User: An exposed methionine, on a loop that runs into a proline, marks the site on this target, a DUF2493 domain-containing protein from Cyanophyceae. The binder is a nanobody, numbered sequentially along its chain.

Target sequence: MLSIRTGMKVAIIGSRNYAKLHLVQKMVEVLPPGCILVSGGARGVDTIAEEAARSRGLTVQVFPAEWRKYGRGAGIRRNRDIIAHADVVLAFWNGMSPGTEHSIQLAKSLGKPVQVFQ

Starting nanobody: QVQLQESGGGLVQAGGSLRLSCAASGSVSSIFSVGWYRQAPGKLRELVAAINKYGKTNYADSVKGRFTISRDNAKNTVYLQMNSLKAEDTAVYYCNAFTLLGDYLGDYWGQGTQVTVSS

Folding the sequences together gives this model.
């Protein structure tokens, strides 16, 4: 497990159809106090993580995709911003979504610690 | 741009078998994963099985041990072998492809094929 410290910006990313949403909630519940949750506002993983973080009183920073402006490229563009902003990345990936794979690889290429939950 | 064509659905007796095919055309090199979903009347569409470009597979718990997903890259076709069919497998089965081309994500669906399992 990654070492996550108070005050870190923790990105939560994941597959739209990730099945183990209770695991997402549990991981957010155990974050150190004062962490900042960084997410994309999408259905599924993002929404569950954001809700759990707000229930804990953590700061939540949402990076919505600009679908009208960038079309089908909006998700990848938004994910670059999320990964660049984060100190550490938790990825909830079903193995089938190319968007989540792209974000994991980007985090690794930028030297950001990343943990993948399948 | 990816087009998906399902085939192989039909009527089958309980305990029987069917093989569904999903043939992909168009920008097939952009396909990351192909999945089979199903939707019975009055129910939400649910994942049945999926396979990604690396060969990793996922299965719904309700079909494990009975259904097998596979792919033939030379034909750009993904198969769902359905064995030991039960009445609760009755549904419209949809093929889905998730794609990535450059920065562009794609999500493509076939028209669906009916599978009906009689007692």
């Amino acid at each position: 497990m990654l070492s996550i410290r108070t005050g870190m910006k923790v990105a939560i990313i994941g597959s739209r159809n990730y099945a183990k949403l209770h695991l997402v909630q549990k991981m957010v519940e155990v974050l150190p106090p004062g962490c900042i949750l960084v997410s994309g506002g999408a259905r599924g993983v993002d929404t569950i993580a954001e809700e759990a973080a707000r229930s804990r009183g953590l700061t939540v920073q949402v990076f919505p995709a600009e679908w009208r402006k960038y079309g089908r490229g909006a998700g990848i563009r938004r994910n670059r911003d999320i990964i660049a902003h984060a100190d550490v990345v938790l990825a909830f990936w079903n193995g089938m979504s190319p968007g989540t794979e792209h974000s994991i690889q980007l985090a690794k290429s930028l030297g950001k610690p990343v943990q993948v939950f399948q | 741009q990816v087009q998906l064509q399902e085939s192989g659905g039909g009527l089958v007796q309980a305990g029987g078998s069917l093989r569904l095919s999903c043939a992909a055309s168009g920008s097939v090199s952009s396909i990351f994963s192909v999945g089979w979903y199903r939707q019975a009347p009055g129910k939400l569409r649910e994942l049945v099985a999926a396979i990604n470009k690396y060969g990793k597979t996922n299965y719904a718990d309700s079909v494990k041990g009975r259904f097998t997903i596979s792919r033939d890259n030379a034909k750009n076709t993904v198969y769902l072998q359905m064995n030991s069919l039960k009445a609760e497998d009755t549904a419209v089965y949809y093929c889905n492809a998730f794609t990535l081309l450059g920065d562009y994500l794609g999500d493509y669906w076939g028209q669906g094929t009916q599978v009906t399992v009689s007692s």

How do they fit together?

Reply: All structures and binding outcomes here are computed predictions, not measurements. The binder's CDR1 and CDR2 loops surround target Met96, while CDR3 lies across target Pro98 and Ile76 and reaches Arg16, Arg72 and Arg80. Each candidate is compared with the template, the best design so far.

User: Do F32R, N58Y and D103Y together weaken the binder's hold?

Reply: Yes, the predicted hold is far weaker, with no reliable pose. In the template, Phe32 rests against target Trp93, Met96 and Pro98, Asn58 hydrogen-bonds to the target's Asn94 backbone, and Asp103 forms a salt bridge with target Arg80. Any of these changes could be responsible.

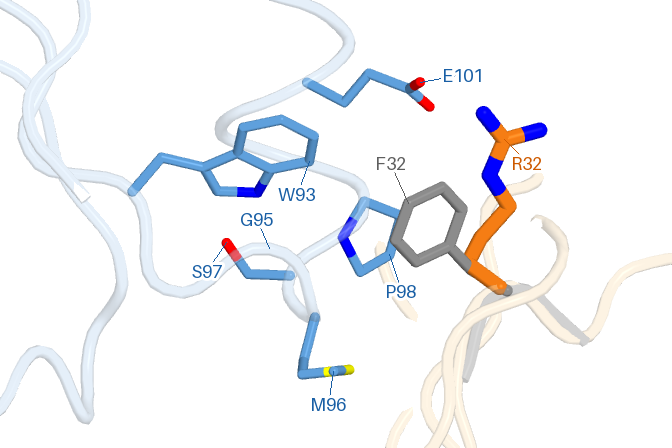
F32R overlaid on the template pose near target Trp93, Met96 and Pro98, with the old side chain gray, the new one orange and target residues blue. Throughout, dashed lines are the polar contacts of just the one model drawn; the text follows the consensus of the predictions, so the two can differ.

User: How does L105Y look for binding?

Reply: Very poor; predicted binding deteriorates sharply, and the placement becomes uncertain. Binder Leu105 nestles against target Ile76, Pro98 and Gly99 while its backbone hydrogen-bonds to that of target Arg72. Tyrosine's long, flat ring probably fits that space badly.

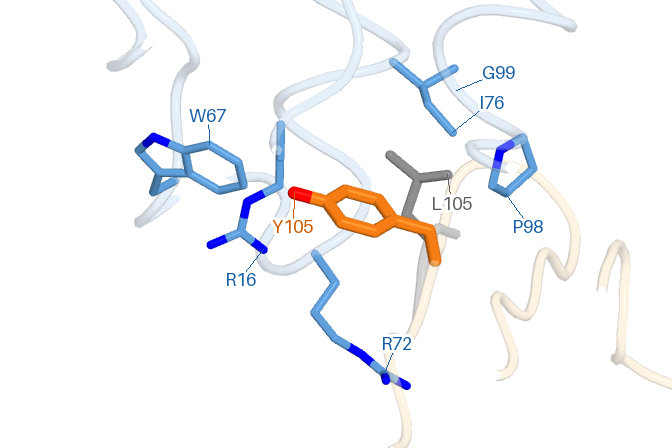
L105Y beside target Arg72, Ile76, Pro98 and Gly99.

User: Should F32Y, A50Y and L100Y go into the affinity-maturation round?

Reply: No; they seem to undermine predicted binding severely, leaving no dependable pose. Binder Phe32 and Ala50 touch target Met96, and binder Leu100 meets target Ile76, Pro98 and His102. Each mutation adds bulk at an existing contact, so crowding is plausible.

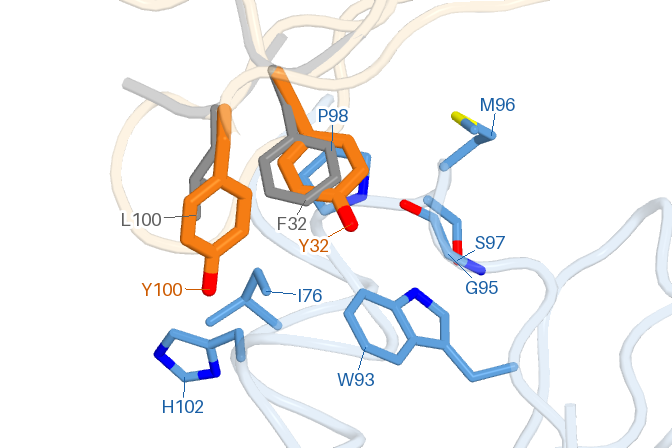
F32Y and L100Y overlaid on the template pose near target Ile76, Met96 and Pro98.

User: Do D103E and L105T loosen the grip?

Reply: Yes, the modelled grip is much looser, and no clear pose emerges. Glutamate lengthens the acid facing target Arg80, while threonine offers target Ile76 and Pro98 less nonpolar surface than leucine. Both could disturb CDR3.

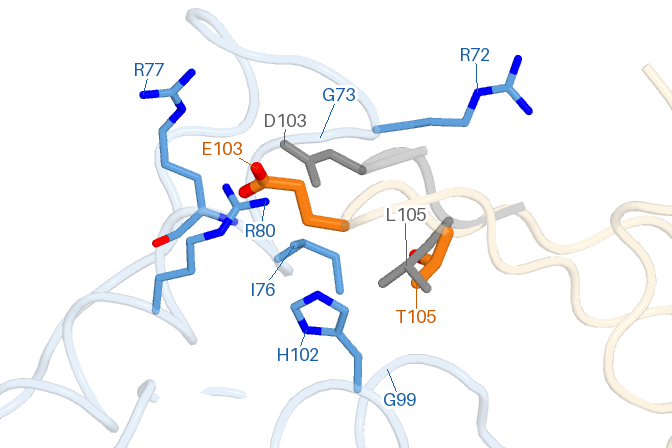
D103E and L105T overlaid on the template pose near target Arg72, Ile76 and Arg80.

User: How do F32L, S33Y and D103W look?

Reply: Very poor; computed binding falls steeply, without a trustworthy pose. The binder gives up its ring at 32, the small serine that hydrogen-bonds to the target's Met96 backbone, and the charge that pairs with target Arg80. Their effects cannot be separated.

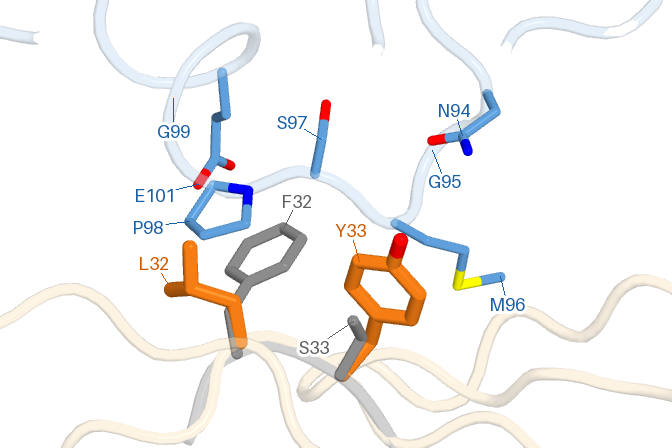
F32L and S33Y overlaid on the template pose near target Met96, Ser97 and Pro98.

User: Should F32W, I51W and F98L go into maturation?

Reply: No; predicted binding suffers greatly, and the pose is unresolved. Binder Phe32 and Phe98 both lean on target Pro98, and aromatic rings generally pack well on proline. One ring grows and the other disappears, while binder Ile51, which only grazes target Met96, becomes much bulkier.

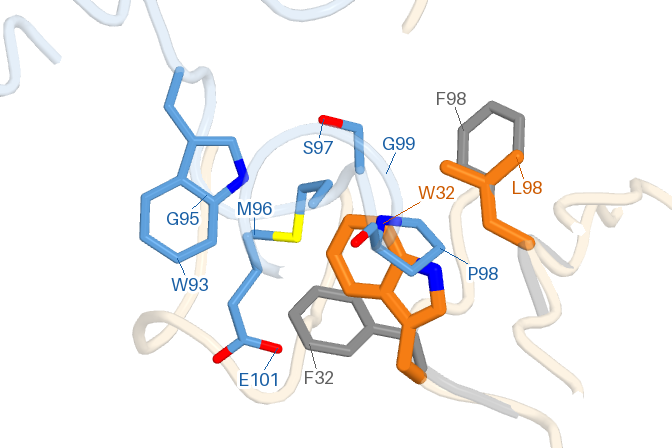
F32W and F98L overlaid on the template pose near target Trp93, Met96 and Pro98.

User: Does D103E alone reduce the hold?

Reply: Yes, the predicted hold is reduced. Like aspartate, binder Glu103 touches target Ile76 and pairs with Arg80. Binder Lys56 gains a hydrogen bond to target Gln118, but binder Leu100 loses contact with Ile76. The longer acid may nudge the loop out of its best fit.

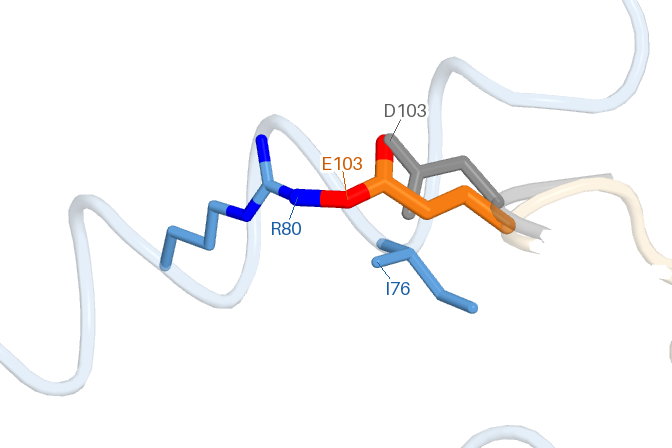
D103E beside target Ile76 and Arg80.

User: How does I51M look?

Reply: Very poor; modelled binding drops sharply, with no convincing placement. Binder Ile51 merely brushes target Met96, so the contacts do not explain this. The branched side chain might support CDR2 from within.

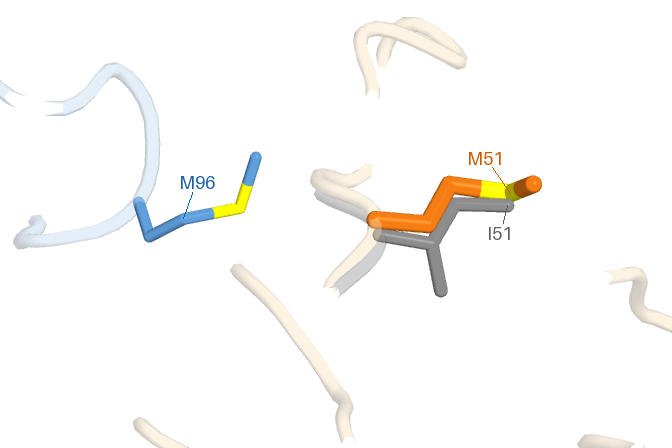
I51M near target Met96.

User: Should L100R and Y104E go into maturation?

Reply: Not on this template; predicted binding is far worse. Binder Arg100 hydrogen-bonds to target His102 and keeps Pro98 but leaves Ile76, while binder Glu104 keeps target Arg72 but leaves Gly73. The pose shifts, costing binder Tyr54, Asn58 and Asp103 their packing on target Glu101, Met96 and Ile76, respectively.

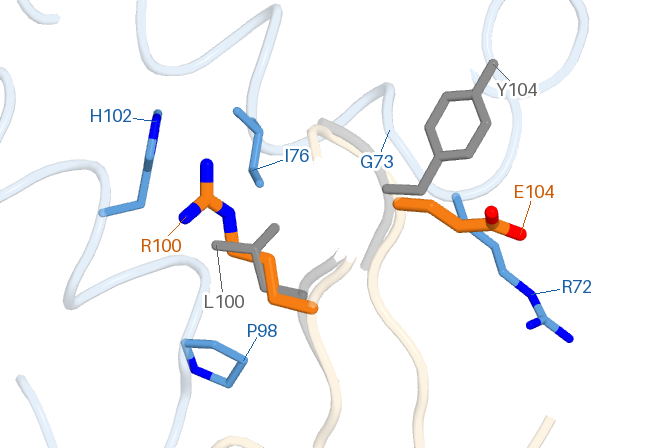
L100R and Y104E beside target Arg72, Gly73, Ile76, Pro98 and His102.

User: Does L100A weaken the hold?

Reply: Yes, the expected hold is greatly weakened, and the binder finds no settled pose. Alanine is probably too short to cover target Ile76, Pro98 and His102 as leucine does.

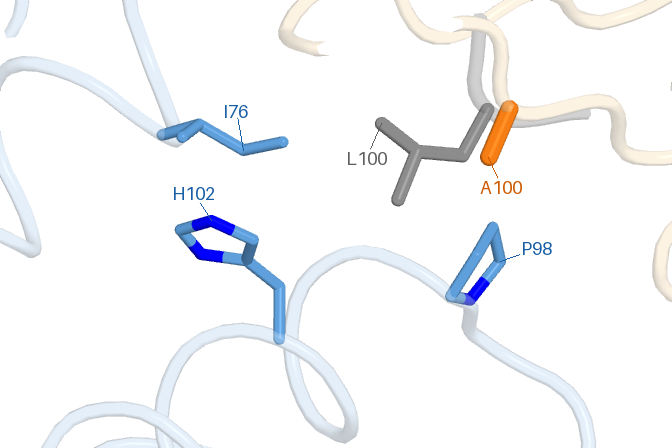
L100A beside target Ile76, Pro98 and His102.

User: How do F32W and G106I look?

Reply: Very poor; predicted binding declines steeply, leaving the pose in doubt. Tryptophan may crowd the space between target Trp93 and Pro98. Alternatively, binder Gly106, which only skims target Arg72, may allow a backbone shape that isoleucine cannot adopt.

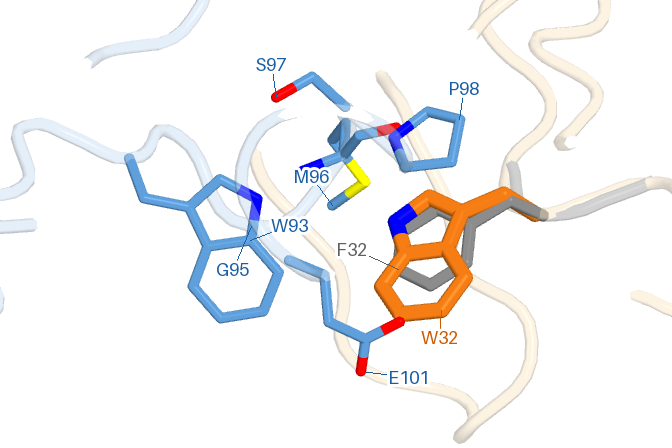
F32W overlaid on the template pose near target Trp93, Met96 and Pro98.

User: Should F98R go into maturation?

Reply: Yes; it seems to boost predicted binding, and this candidate becomes the template. Binder Arg98 keeps phenylalanine's contact with target Pro98, and binder Lys56 gains a hydrogen bond to target Gln118. The new charge sits near target Arg16, which should repel it, so the contacts do not fully explain the gain.

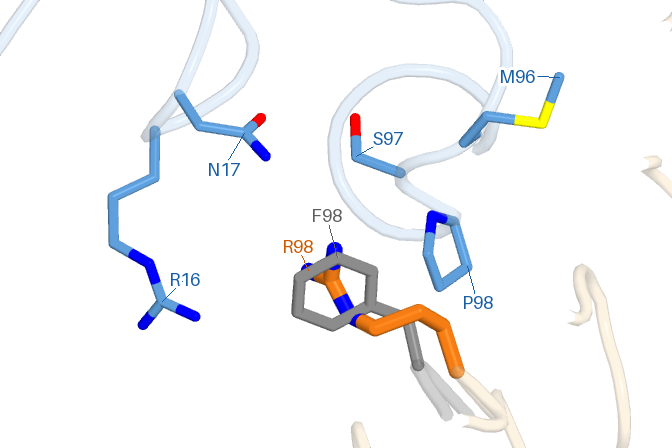
F98R near target Arg16, Ser97 and Pro98.

User: Do I51M, L100H and L105S reduce the hold?

Reply: Yes, the computed hold is far weaker. Binder Met51 still just grazes target Met96, and binder His100 trades target His102 for Pro98. Binder Ser105 gives up leucine's contacts with target Ile76, Pro98 and Gly99, a likely contributor. Binder Phe32 also loses target Trp93, and binder Asn58 loses target Asn94 and Met96.

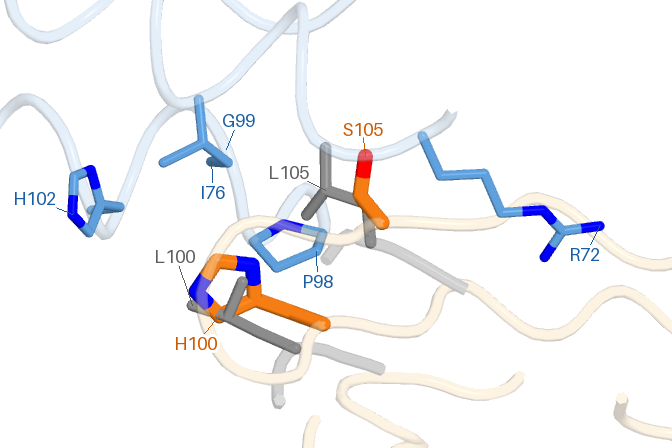
L100H and L105S near target Ile76, Pro98, Gly99 and His102.

User: How do F32Y, R98E and L100G look?

Reply: Very poor; predicted binding deteriorates heavily. The pose moves, with binder Glu98 hydrogen-bonding to target Asn94 and Ser97, and binder Tyr37 and Asn96 to target Asn17. However, binder Tyr32 retains only target Pro98, Gly100 hardly reaches it, and binder Ser33 and Asn52 lose their bonds to the target backbone. The new polar contacts apparently cannot replace the original fit.

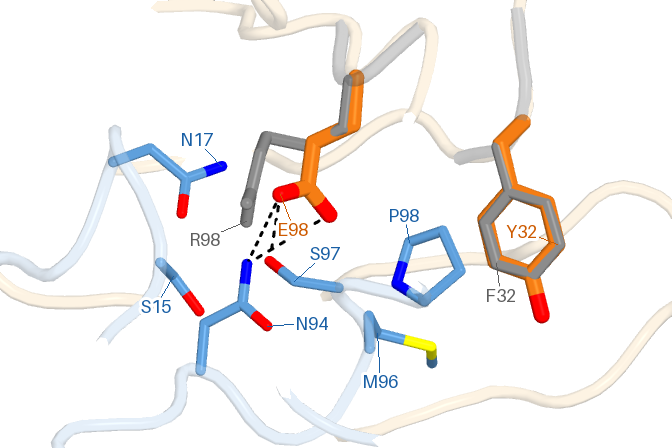
R98E and F32Y near target Asn17, Asn94, Ser97 and Pro98, with the old binder overlaid on the new pose.

User: Should L100R and L101S go into maturation?

Reply: Yes; they seem to strengthen predicted binding, and both join the template. Here binder Leu100 touches target Ile76 and His102, whereas Arg100 also reaches Pro98, perhaps using its long nonpolar stem. Binder position 101 has no steady target contact before or after, though an indirect contribution is possible.

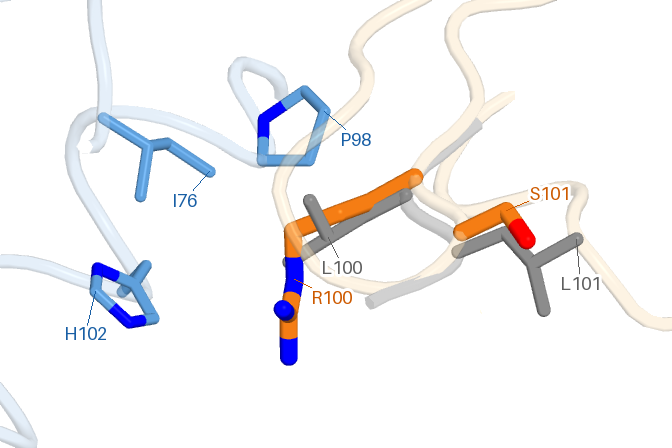
L100R and L101S near target Ile76, Pro98 and His102.

User: Do V34I, N58I and Y104E weaken the hold?

Reply: No, the predicted hold becomes firmer, and all are carried forward. Binder Ile58 swaps a hydrogen bond for packing on target Asn94 and stays against Met96, a good partner for a nonpolar side chain. Binder Glu104 leaves target Gly73 but stays on Arg72, where its charge may help. Binder position 34 remains without steady contact.

Elsewhere, binder Tyr37 gains a hydrogen bond to target Asn17 and binder Lys56 meets Met96, while binder Arg98 loses target Ser97. No single mutation can take the credit. Arg100 and Glu104 fare badly together in the starting nanobody, so their value appears to depend on the rest of the binder.

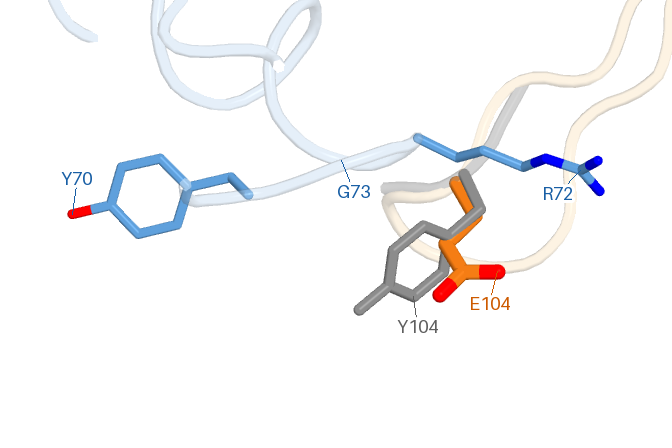
Y104E near target Tyr70, Arg72 and Gly73.

User: How do R98K, S101L and E104R look?

Reply: Unremarkable, with predicted binding about unchanged, so the template stays. Binder Lys98 keeps target Pro98 without the close approach to Arg16, while binder Arg104 still touches target Arg72 but brings a like charge to it. These effects might cancel. Binder Leu101 makes no lasting contact.

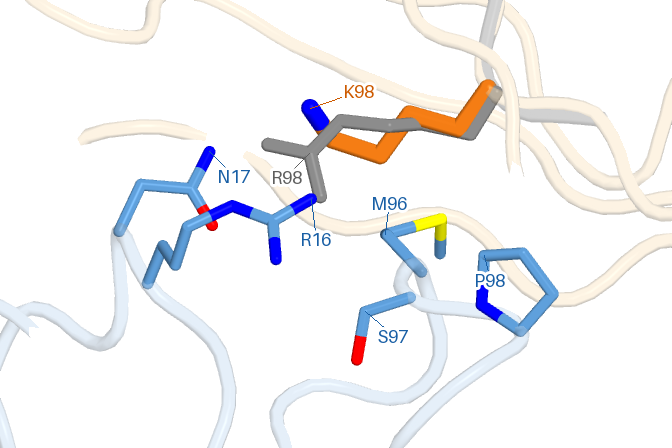
R98K near target Arg16, Ser97 and Pro98.

User: Which design is best overall?

Reply: The one carrying V34I, N58I, F98R, L100R, L101S and Y104E. It is predicted to bind far better than the start, with a confidently modelled interface.

Final nanobody: QVQLQESGGGLVQAGGSLRLSCAASGSVSSIFSIGWYRQAPGKLRELVAAINKYGKTIYADSVKGRFTISRDNAKNTVYLQMNSLKAEDTAVYYCNARTRSGDELGDYWGQGTQVTVSS

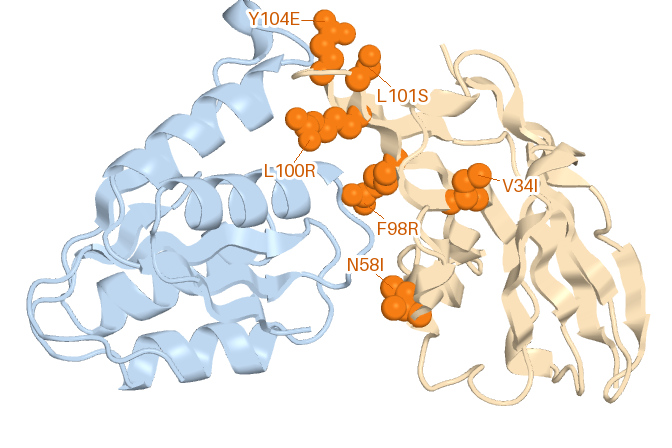
The whole final complex, with the target pale blue, the binder pale orange and side chains that differ from the start as orange spheres.

User: What does this target want from a binder?

Reply: The predictions favor a close fit around target Met96 and Pro98. On the binder, that means Phe32 spanning target Trp93 through Glu101, small Ser33 and Ala50, and Ile58 against the methionine. Binder Ser33 and Asn52 hydrogen-bond to the target backbone, while Tyr37, Tyr54 and Lys56 bond to target Asn17, Glu101 and Gln118.

In CDR3, they favor Leu105 against target Ile76 and Pro98, and long side chains at 98 and 100, with arginine at both in the best design. Binder Asp103 and Asp107 pair with target Arg80 and Arg16. Binder position 104 appears more tolerant of either charge.

The clearest things to avoid, each tested alone, are tyrosine at 105, alanine at 100, methionine at 51 and the longer acid at 103. Every replacement of Phe32 also fares badly, though always alongside other mutations. Above all, the predictions favor changes that preserve the backbone hydrogen bonds and packing around target Met96.